# Building a nanobody interface on an acidic, greasy patch of a methylamine utilization protein

The chemical problem here is a mixed surface. The target site has three glutamates on its strands (E93, E95, E97) and an aspartate in a loop (D69). Among them sit greasy or aromatic side chains: F65, L67, Y105 and L107. A further loop supplies A99, P102 and Q103. A binder has to satisfy the acids without wasting the hydrophobic surface between them.

The target is a methylamine utilization protein from Gammaproteobacteria, possibly just one domain of it. Everything below about structure and binding comes from a structure prediction model judging the interface; nothing was measured.

Target sequence: MLSKKSVVAGLVMMFVLTNASAADHTIMQNSKSFKLAGSQIEEMTIKAGDTIHFKNEDPFFHNIFSLSDLKTFDLGSYPAGESKAVVFDAAGEVEVECAIHPQMYLLLTVE

The binder is a nanobody, numbered sequentially along the chain shown rather than by an antibody scheme.

Starting binder sequence: DVQLVESGGGLVQPGGSLRLSCAASESSVPLGTVAWYRQGPGEQRELVAVITRYGSSLYADSVKGRFTISRDNAKNMVYLLMSNLRPEDTAVYYCNRYLLAPWGQGTQVTVSS

Predicted structure:
């Protein structure tokens, strides 16, 4: 009479896959400038997985493109009131520009 | 509107080198992203290389490893160093702000044996 329980504590780590909460940002293209919450910006920091919506708030066409190694895209030209969205999945730096208005420049830092 | 002016073209032998220059007509205007294009005889214009304001660069597969795009923002200049030139690199070369018209007159590069 002796039952020795060999407790192999197989700790099953329940790996809870949490969906990282990705944020949506809106950047206005207004007065040939990139604006966040009404303020002109030339730099912005976001998290990997975030989306930026670029909304044309001028009465003429804008474009959004990047030729950065990390993220290369050209979303074409779009008229007043339209928006284009880009998802930024990788950490690093991305330069975003308007091909129509070369003074429009935004350096994104993705963390 | 700022015009970009190309220079530095010429006649070279296969395997030779040339450096092309791209200058803004007005030095106070920022260049932004600048591209080099070329158009060979009877060919469509093709993108050769691009450099962003902060120095990120892209190359067409046909020139990668042989051509180097660079810029000097203090001088408002963009350069294309072409090395190990081949007859198929013969073209008129144009620089422009990426996707912005108009095109300049270009500079002729001729690579002949």

The model can't place this starting binder on the target with confidence, so its residues have no contacts worth trusting. Each design below is compared with the template, meaning the best design so far.

## CDR2, position 56

The first design makes one edit in CDR2, S56V, swapping a small hydroxyl side chain for a small greasy one. S56 has no reliable contact beforehand. The prediction calls it level with the template, which stays as it was. V56 isn't confidently placed either, so there is no contact to interpret.

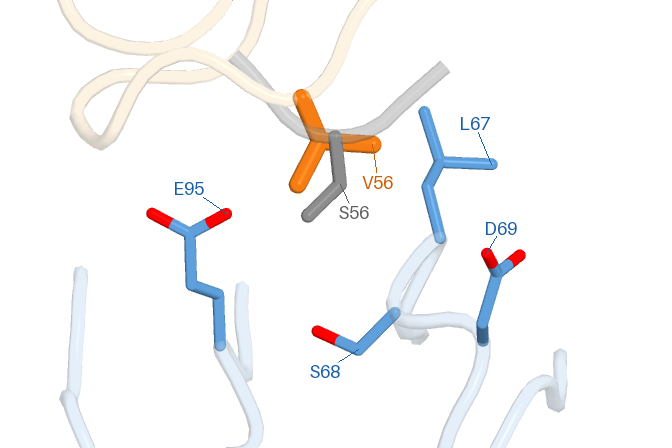
Close-up of S56V, with the old side chain in gray, the new one in orange and target residues L67, S68, D69 and E95 in blue. Throughout, dashed lines are the polar contacts of just the one model drawn; some don't hold up in repeat predictions, and the text doesn't count them.

The next design puts a large aromatic at the same spot: S56Y. The starting point is again a serine with no dependable partner. This one also comes out about even, and the template is kept. Y56 gains no trustworthy contact. With valine and tyrosine both neutral, the position looks tolerant in this context.

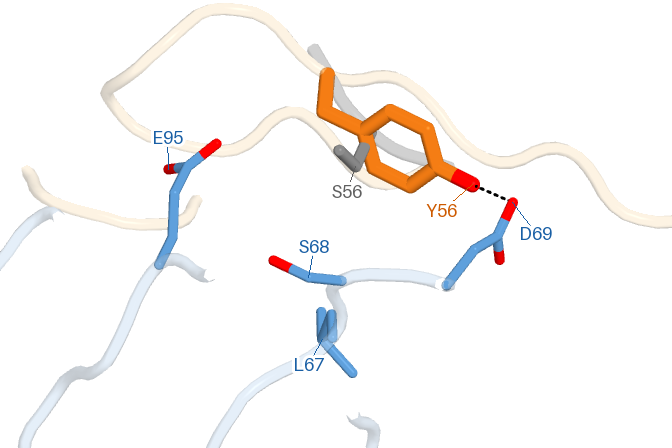
Close-up of S56Y, with target residues L67, S68, D69 and E95.

## CDR2 together with CDR1 and CDR3

Now three edits at once: T33K in CDR1, plus Y54I and L58W in CDR2. None of the old residues has a settled contact. The design is predicted to bind more weakly, so the template stands. The new side chains have no confident placement, and the loss can't be assigned to any one of them.

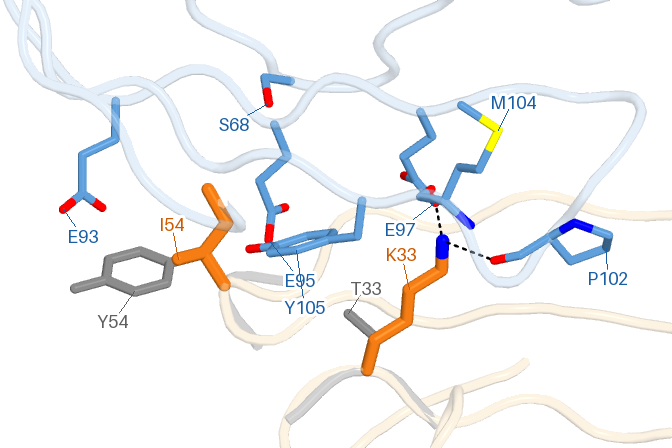
Close-up of T33K and Y54I, the old binder laid onto the new pose, with target residues S68, E93, E95, E97, P102, M104 and Y105.

V50E, S57P and L58F all fall in CDR2, and again the residues they replace have no firm contacts. This design comes out behind in the prediction and is dropped. The pose remains uncertain. A new glutamate facing an acidic site could be repelled, but the other two edits may share the blame.

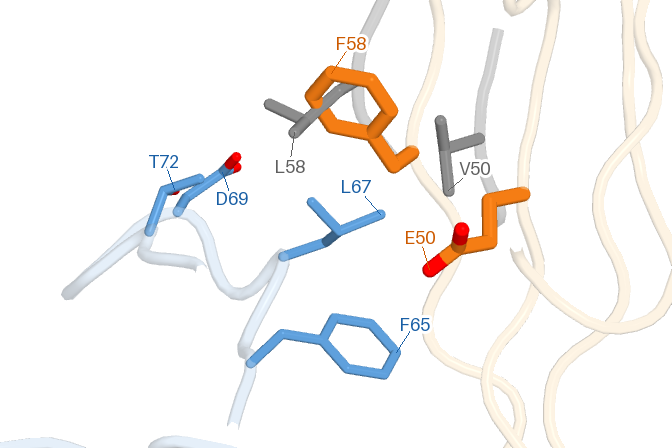
Close-up of V50E and L58F, with target residues F65, L67, D69 and T72.

T52Y in CDR2 is joined by Y98F and L99Y in CDR3. The original threonine, tyrosine and leucine have no contacts that can be relied on. The trio is predicted to bind more weakly than the template, which carries on unchanged. With no confident pose after the edits, the contacts don't say why.

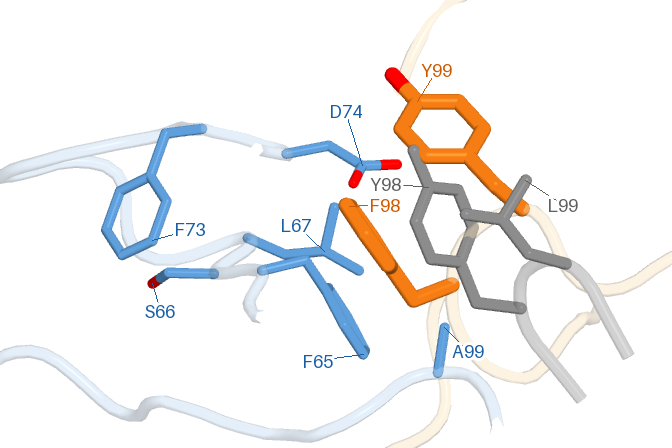
Close-up of Y98F and L99Y, with target residues F65, S66, L67, F73, D74 and A99.

Y54E is a single edit in CDR2, trading a large aromatic for an acid. Y54 has no trusted contact in the template. On its own, the edit comes out behind in the prediction, and Y54 is retained. E54 isn't reliably placed, but a likely reason is charge: this target patch is already rich in glutamate.

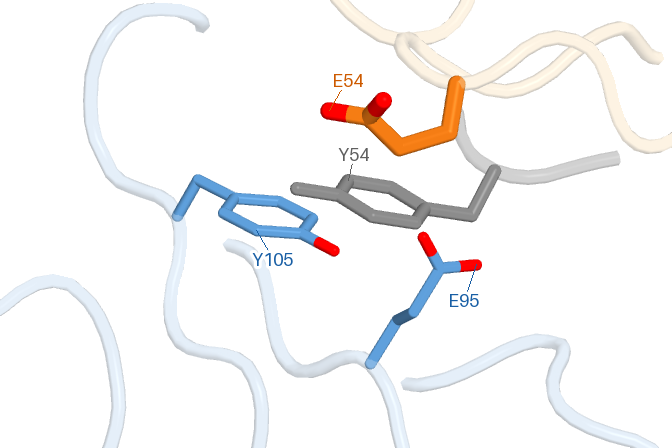
Close-up of Y54E, with target residues E95 and Y105.

The next design combines G32S in CDR1 with T52P and S57E in CDR2. Nothing is known with confidence about what the old residues touch. It is predicted to bind more weakly, so none of the three is carried forward. The model still finds no secure pose. Proline's rigidity or the added negative charge might hurt, but the design can't separate them.

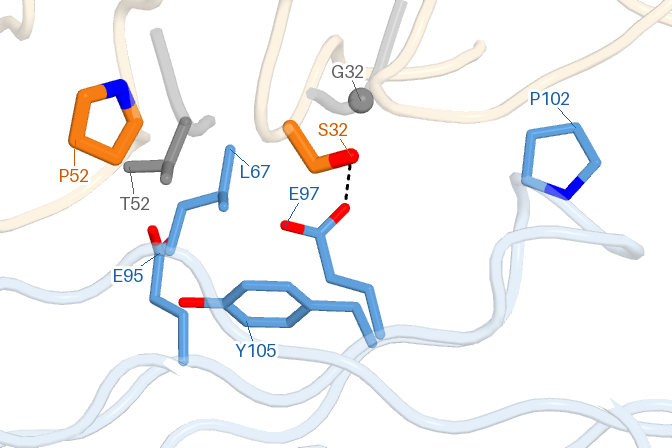
Close-up of T52P and G32S, with target residues L67, E95, E97, P102 and Y105.

G32Y and T33F place two aromatics side by side in CDR1, while L58V trims a CDR2 side chain. The old residues again lack reliable contacts. The combination falls behind the template in the prediction and is set aside. No new contact can be trusted, so the reason stays open.

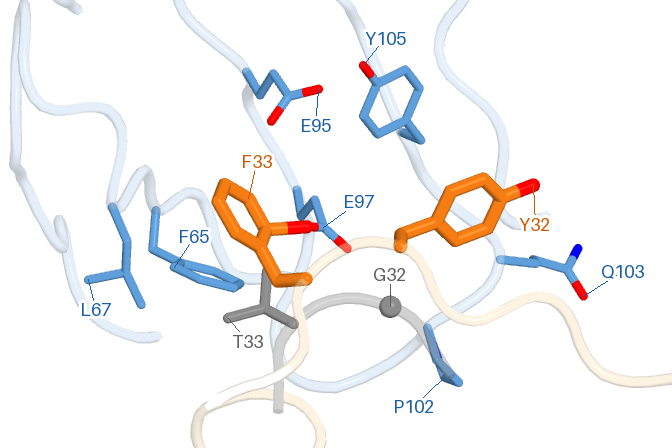
Close-up of T33F and G32Y, with target residues F65, L67, E95, E97, P102, Q103 and Y105.

R53N, in CDR2, replaces a long, positively charged side chain with a short, neutral one. R53 has no firm partner at this stage. The prediction shows no real difference, and the arginine stays. N53 isn't confidently placed, so this says little about what the position needs.

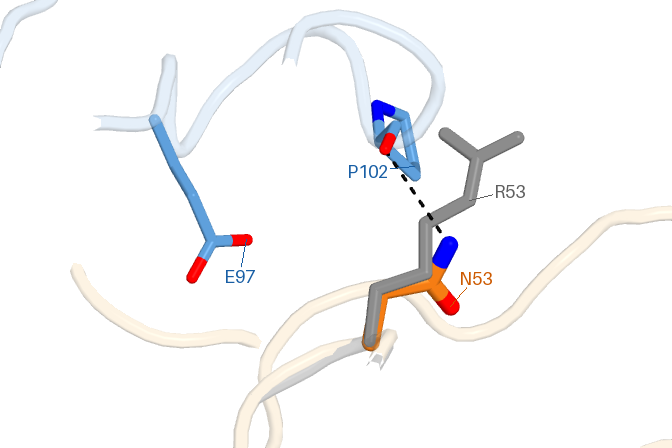
Close-up of R53N, the old binder laid onto the new pose, with target residues E97 and P102.

## CDR1, positions 32 and 33

T33F is now tried alone. T33 is a small hydroxyl residue without an established contact in the template. The edit is predicted to bind more weakly, and the threonine remains. The pose is still unsure, but phenylalanine is bulkier and can't hydrogen-bond through its side chain, which may suit an acidic neighborhood poorly.

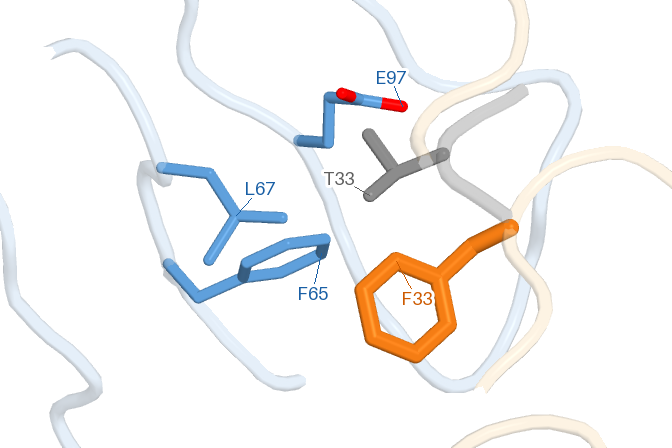
Close-up of T33F, with target residues F65, L67 and E97.

S28I in CDR1, T52S in CDR2 and L99G in CDR3 are made together. Their predecessors have no dependable contacts. The design comes out behind, so the template is unchanged. There is still no confident placement. Losing the whole leucine side chain at 99 is one possible cost, but it isn't isolated here.

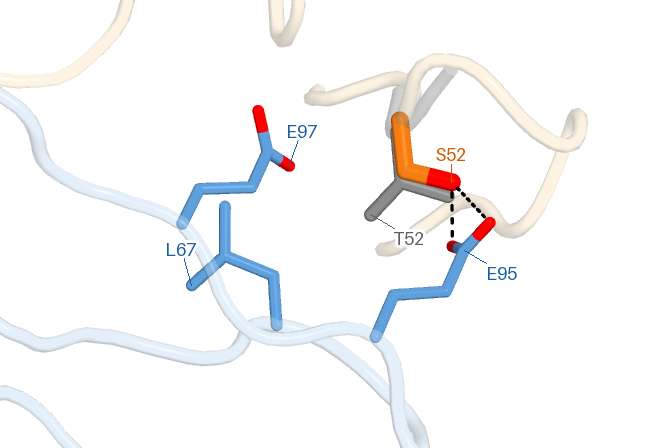
Close-up of T52S, with target residues L67, E95 and E97.

G32Y returns as a lone edit in CDR1. The glycine has no side chain to offer and no reliable contact. This design is predicted to bind far more tightly and becomes the new template. The binder now has a confident pose, with Y32 packing against P102 and Q103. Probably the aromatic ring supplies contact surface that glycine lacks. Since the same edit was part of a weaker trio earlier, its companions there, T33F and L58V, presumably cost more than it gave.

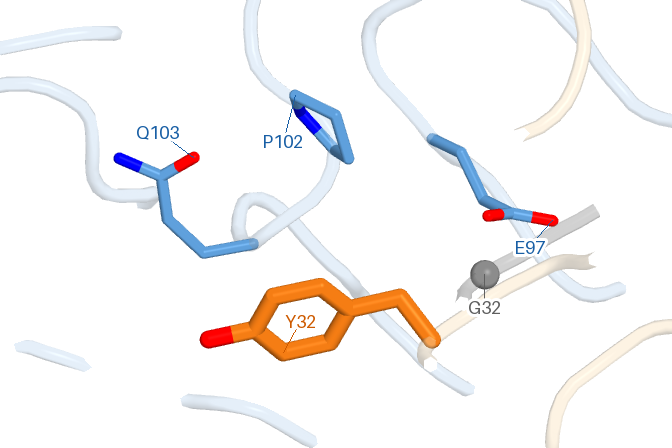
Close-up of G32Y, with target residues E97, P102 and Q103.

## The acidic strand, seen from CDR1 and CDR2

With a pose to read, the next design combines T33S in CDR1 with R53W and L58K in CDR2. In the template, T33 hydrogen-bonds to E97, R53 packs on Y105 and its side chain hydrogen-bonds to the backbone of Q103, and L58 packs on L67.

The design comes out ahead in the prediction, and all three edits are carried forward. S33 now bonds to E97 through both its backbone and its side chain. W53 keeps the packing on Y105, and its backbone bonds to E95. K58 forms a salt bridge with D69 and a hydrogen bond to T72. Elsewhere, Y32 trades P102 for Y105, and S56 loses a hydrogen bond to E95. Lysine opposite an aspartate is the plainest chemical gain, though the three edits aren't separated.

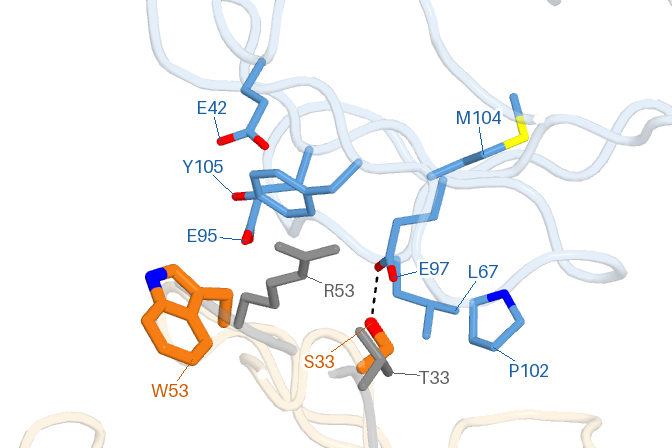
Close-up of R53W and T33S, with target residues E42, L67, E95, E97, P102, M104 and Y105.

Y54L is a single edit in CDR2. Y54 packs on E95 and L107, and its backbone hydrogen-bonds to E95. The leucine version is predicted to bind more tightly and becomes the template. L54 has exactly the same listed contacts, so they don't explain the gain. A compact, greasy side chain may simply suit L107 better.

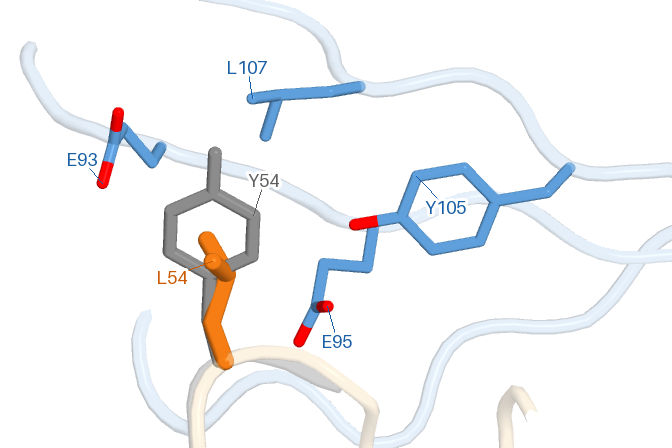
Close-up of Y54L, with target residues E93, E95, Y105 and L107.

Next come S33V, L54R and, in CDR3, L100W. S33 holds E97 through backbone and side chain, L54 packs on E95 and L107 with a backbone bond to E95, and L100 packs on P102. The design is predicted to bind far more weakly, and the template is kept. The confident pose is lost altogether. Valine can't replace serine's side-chain hydrogen bond, which may contribute, but the edits can't be untangled.

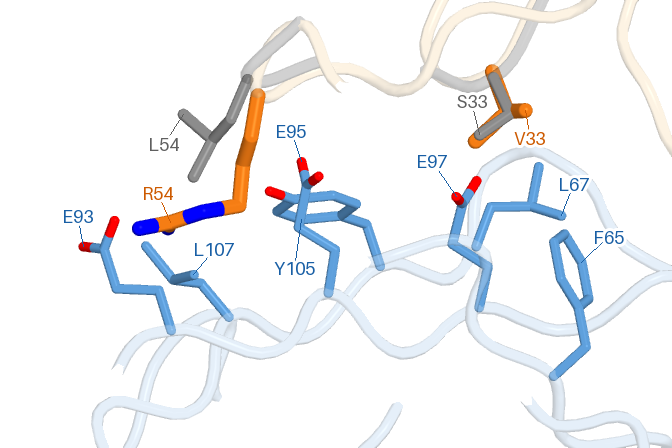
Close-up of L54R and S33V, the variant laid onto the earlier design's pose, with target residues F65, L67, E93, E95, E97, Y105 and L107.

Y32G, L54G and S56A all shrink side chains. Y32 packs on Q103 and Y105, L54 makes the contacts just described, and S56 lies loosely near L67, S68, D69 and E95. This design falls far behind in the prediction and is discarded.

The binder shifts on the target. G32 is left with only slight contact to E97 and P102, G54 keeps its backbone bond to E95 but not the packing, and A56 sits near E95 alone. V50 loses L67 and L100 loses P102. P30 packing on Q103 and K58 bonding to the backbone of L67 don't make up for it. Lost side-chain surface is the likely cause, shared in unknown proportions.

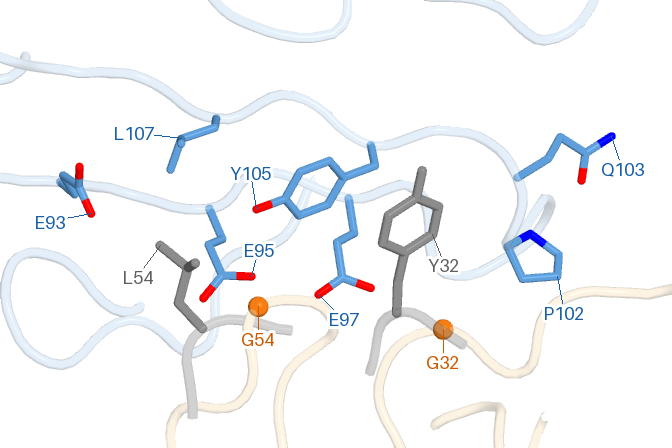
Close-up of L54G and Y32G, with target residues E93, E95, E97, P102, Q103, Y105 and L107.

## CDR3 against P102

S33Y and L54M are now combined with R97N in CDR3. S33 and L54 have the contacts already given, and R97 packs on P102. The trio is predicted to bind far more weakly, leaving the template in place. No confident pose survives. Tyrosine is much larger than serine, so crowding at 33 is possible, but any of the three could be responsible.

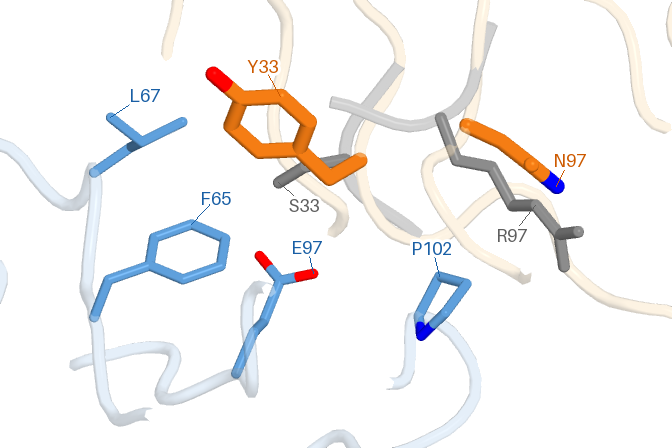
Close-up of S33Y and R97N, the variant laid onto the earlier design's pose, with target residues F65, L67, E97 and P102.

R97W tests position 97 alone. The arginine packs on P102. The edit comes out behind in the prediction, and R97 stays. W97 still packs on P102, so the contacts don't account for the drop. Losing a positive charge near an acidic target may be part of it.

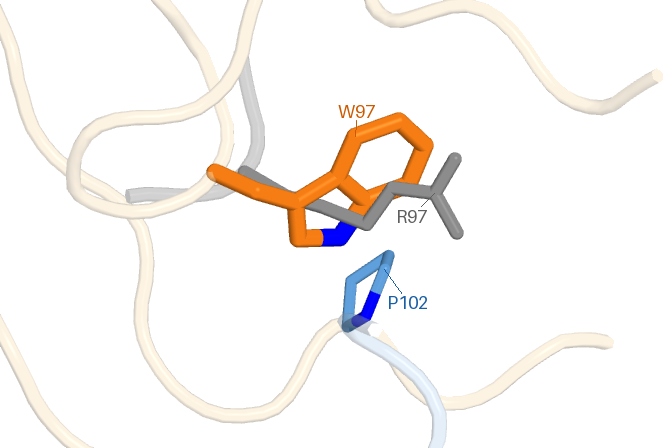
Close-up of R97W, with target residue P102.

The best design overall is therefore the one that came from Y54L. It carries Y32, S33, W53, L54 and K58, and is predicted to bind far more tightly than the starting binder.

Final binder sequence: DVQLVESGGGLVQPGGSLRLSCAASESSVPLYSVAWYRQGPGEQRELVAVITWLGSSKYADSVKGRFTISRDNAKNMVYLLMSNLRPEDTAVYYCNRYLLAPWGQGTQVTVSS

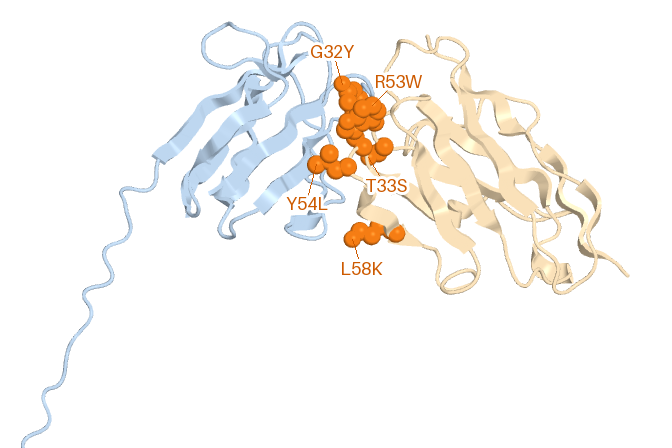
The whole final complex, with the target in pale blue, the binder in pale orange and the side chains that differ from the start as orange spheres.

## What this target wants from a binder

The predictions favor an aromatic at 32, where tyrosine packs on Q103 and Y105; this is the clearest single gain. Position 33 favors a small hydroxyl residue facing E97. Phenylalanine is worse there even alone, while lysine, valine and tyrosine failed only in company.

At 54, leucine beats tyrosine and glutamate does worse than tyrosine, each as a single edit, so a greasy, uncharged side chain beside L107 looks best. Isoleucine, arginine, glycine and methionine appeared only in losing combinations. Lysine at 58 suits D69, and tryptophan at 53 packs on Y105, but their gains arrived together with T33S.

Around these, V50, T52 and Y98 pack on L67, with T52 also hydrogen-bonding to E95 and Y98 also reaching F65. L99 covers A99, and L100 and R97 cover P102. The predictions favor leaving these alone, although only R97 was tested by itself. Above all, avoid adding acids to a surface already full of them, and avoid bulk at 33. Whether any of these designs really binds remains unknown.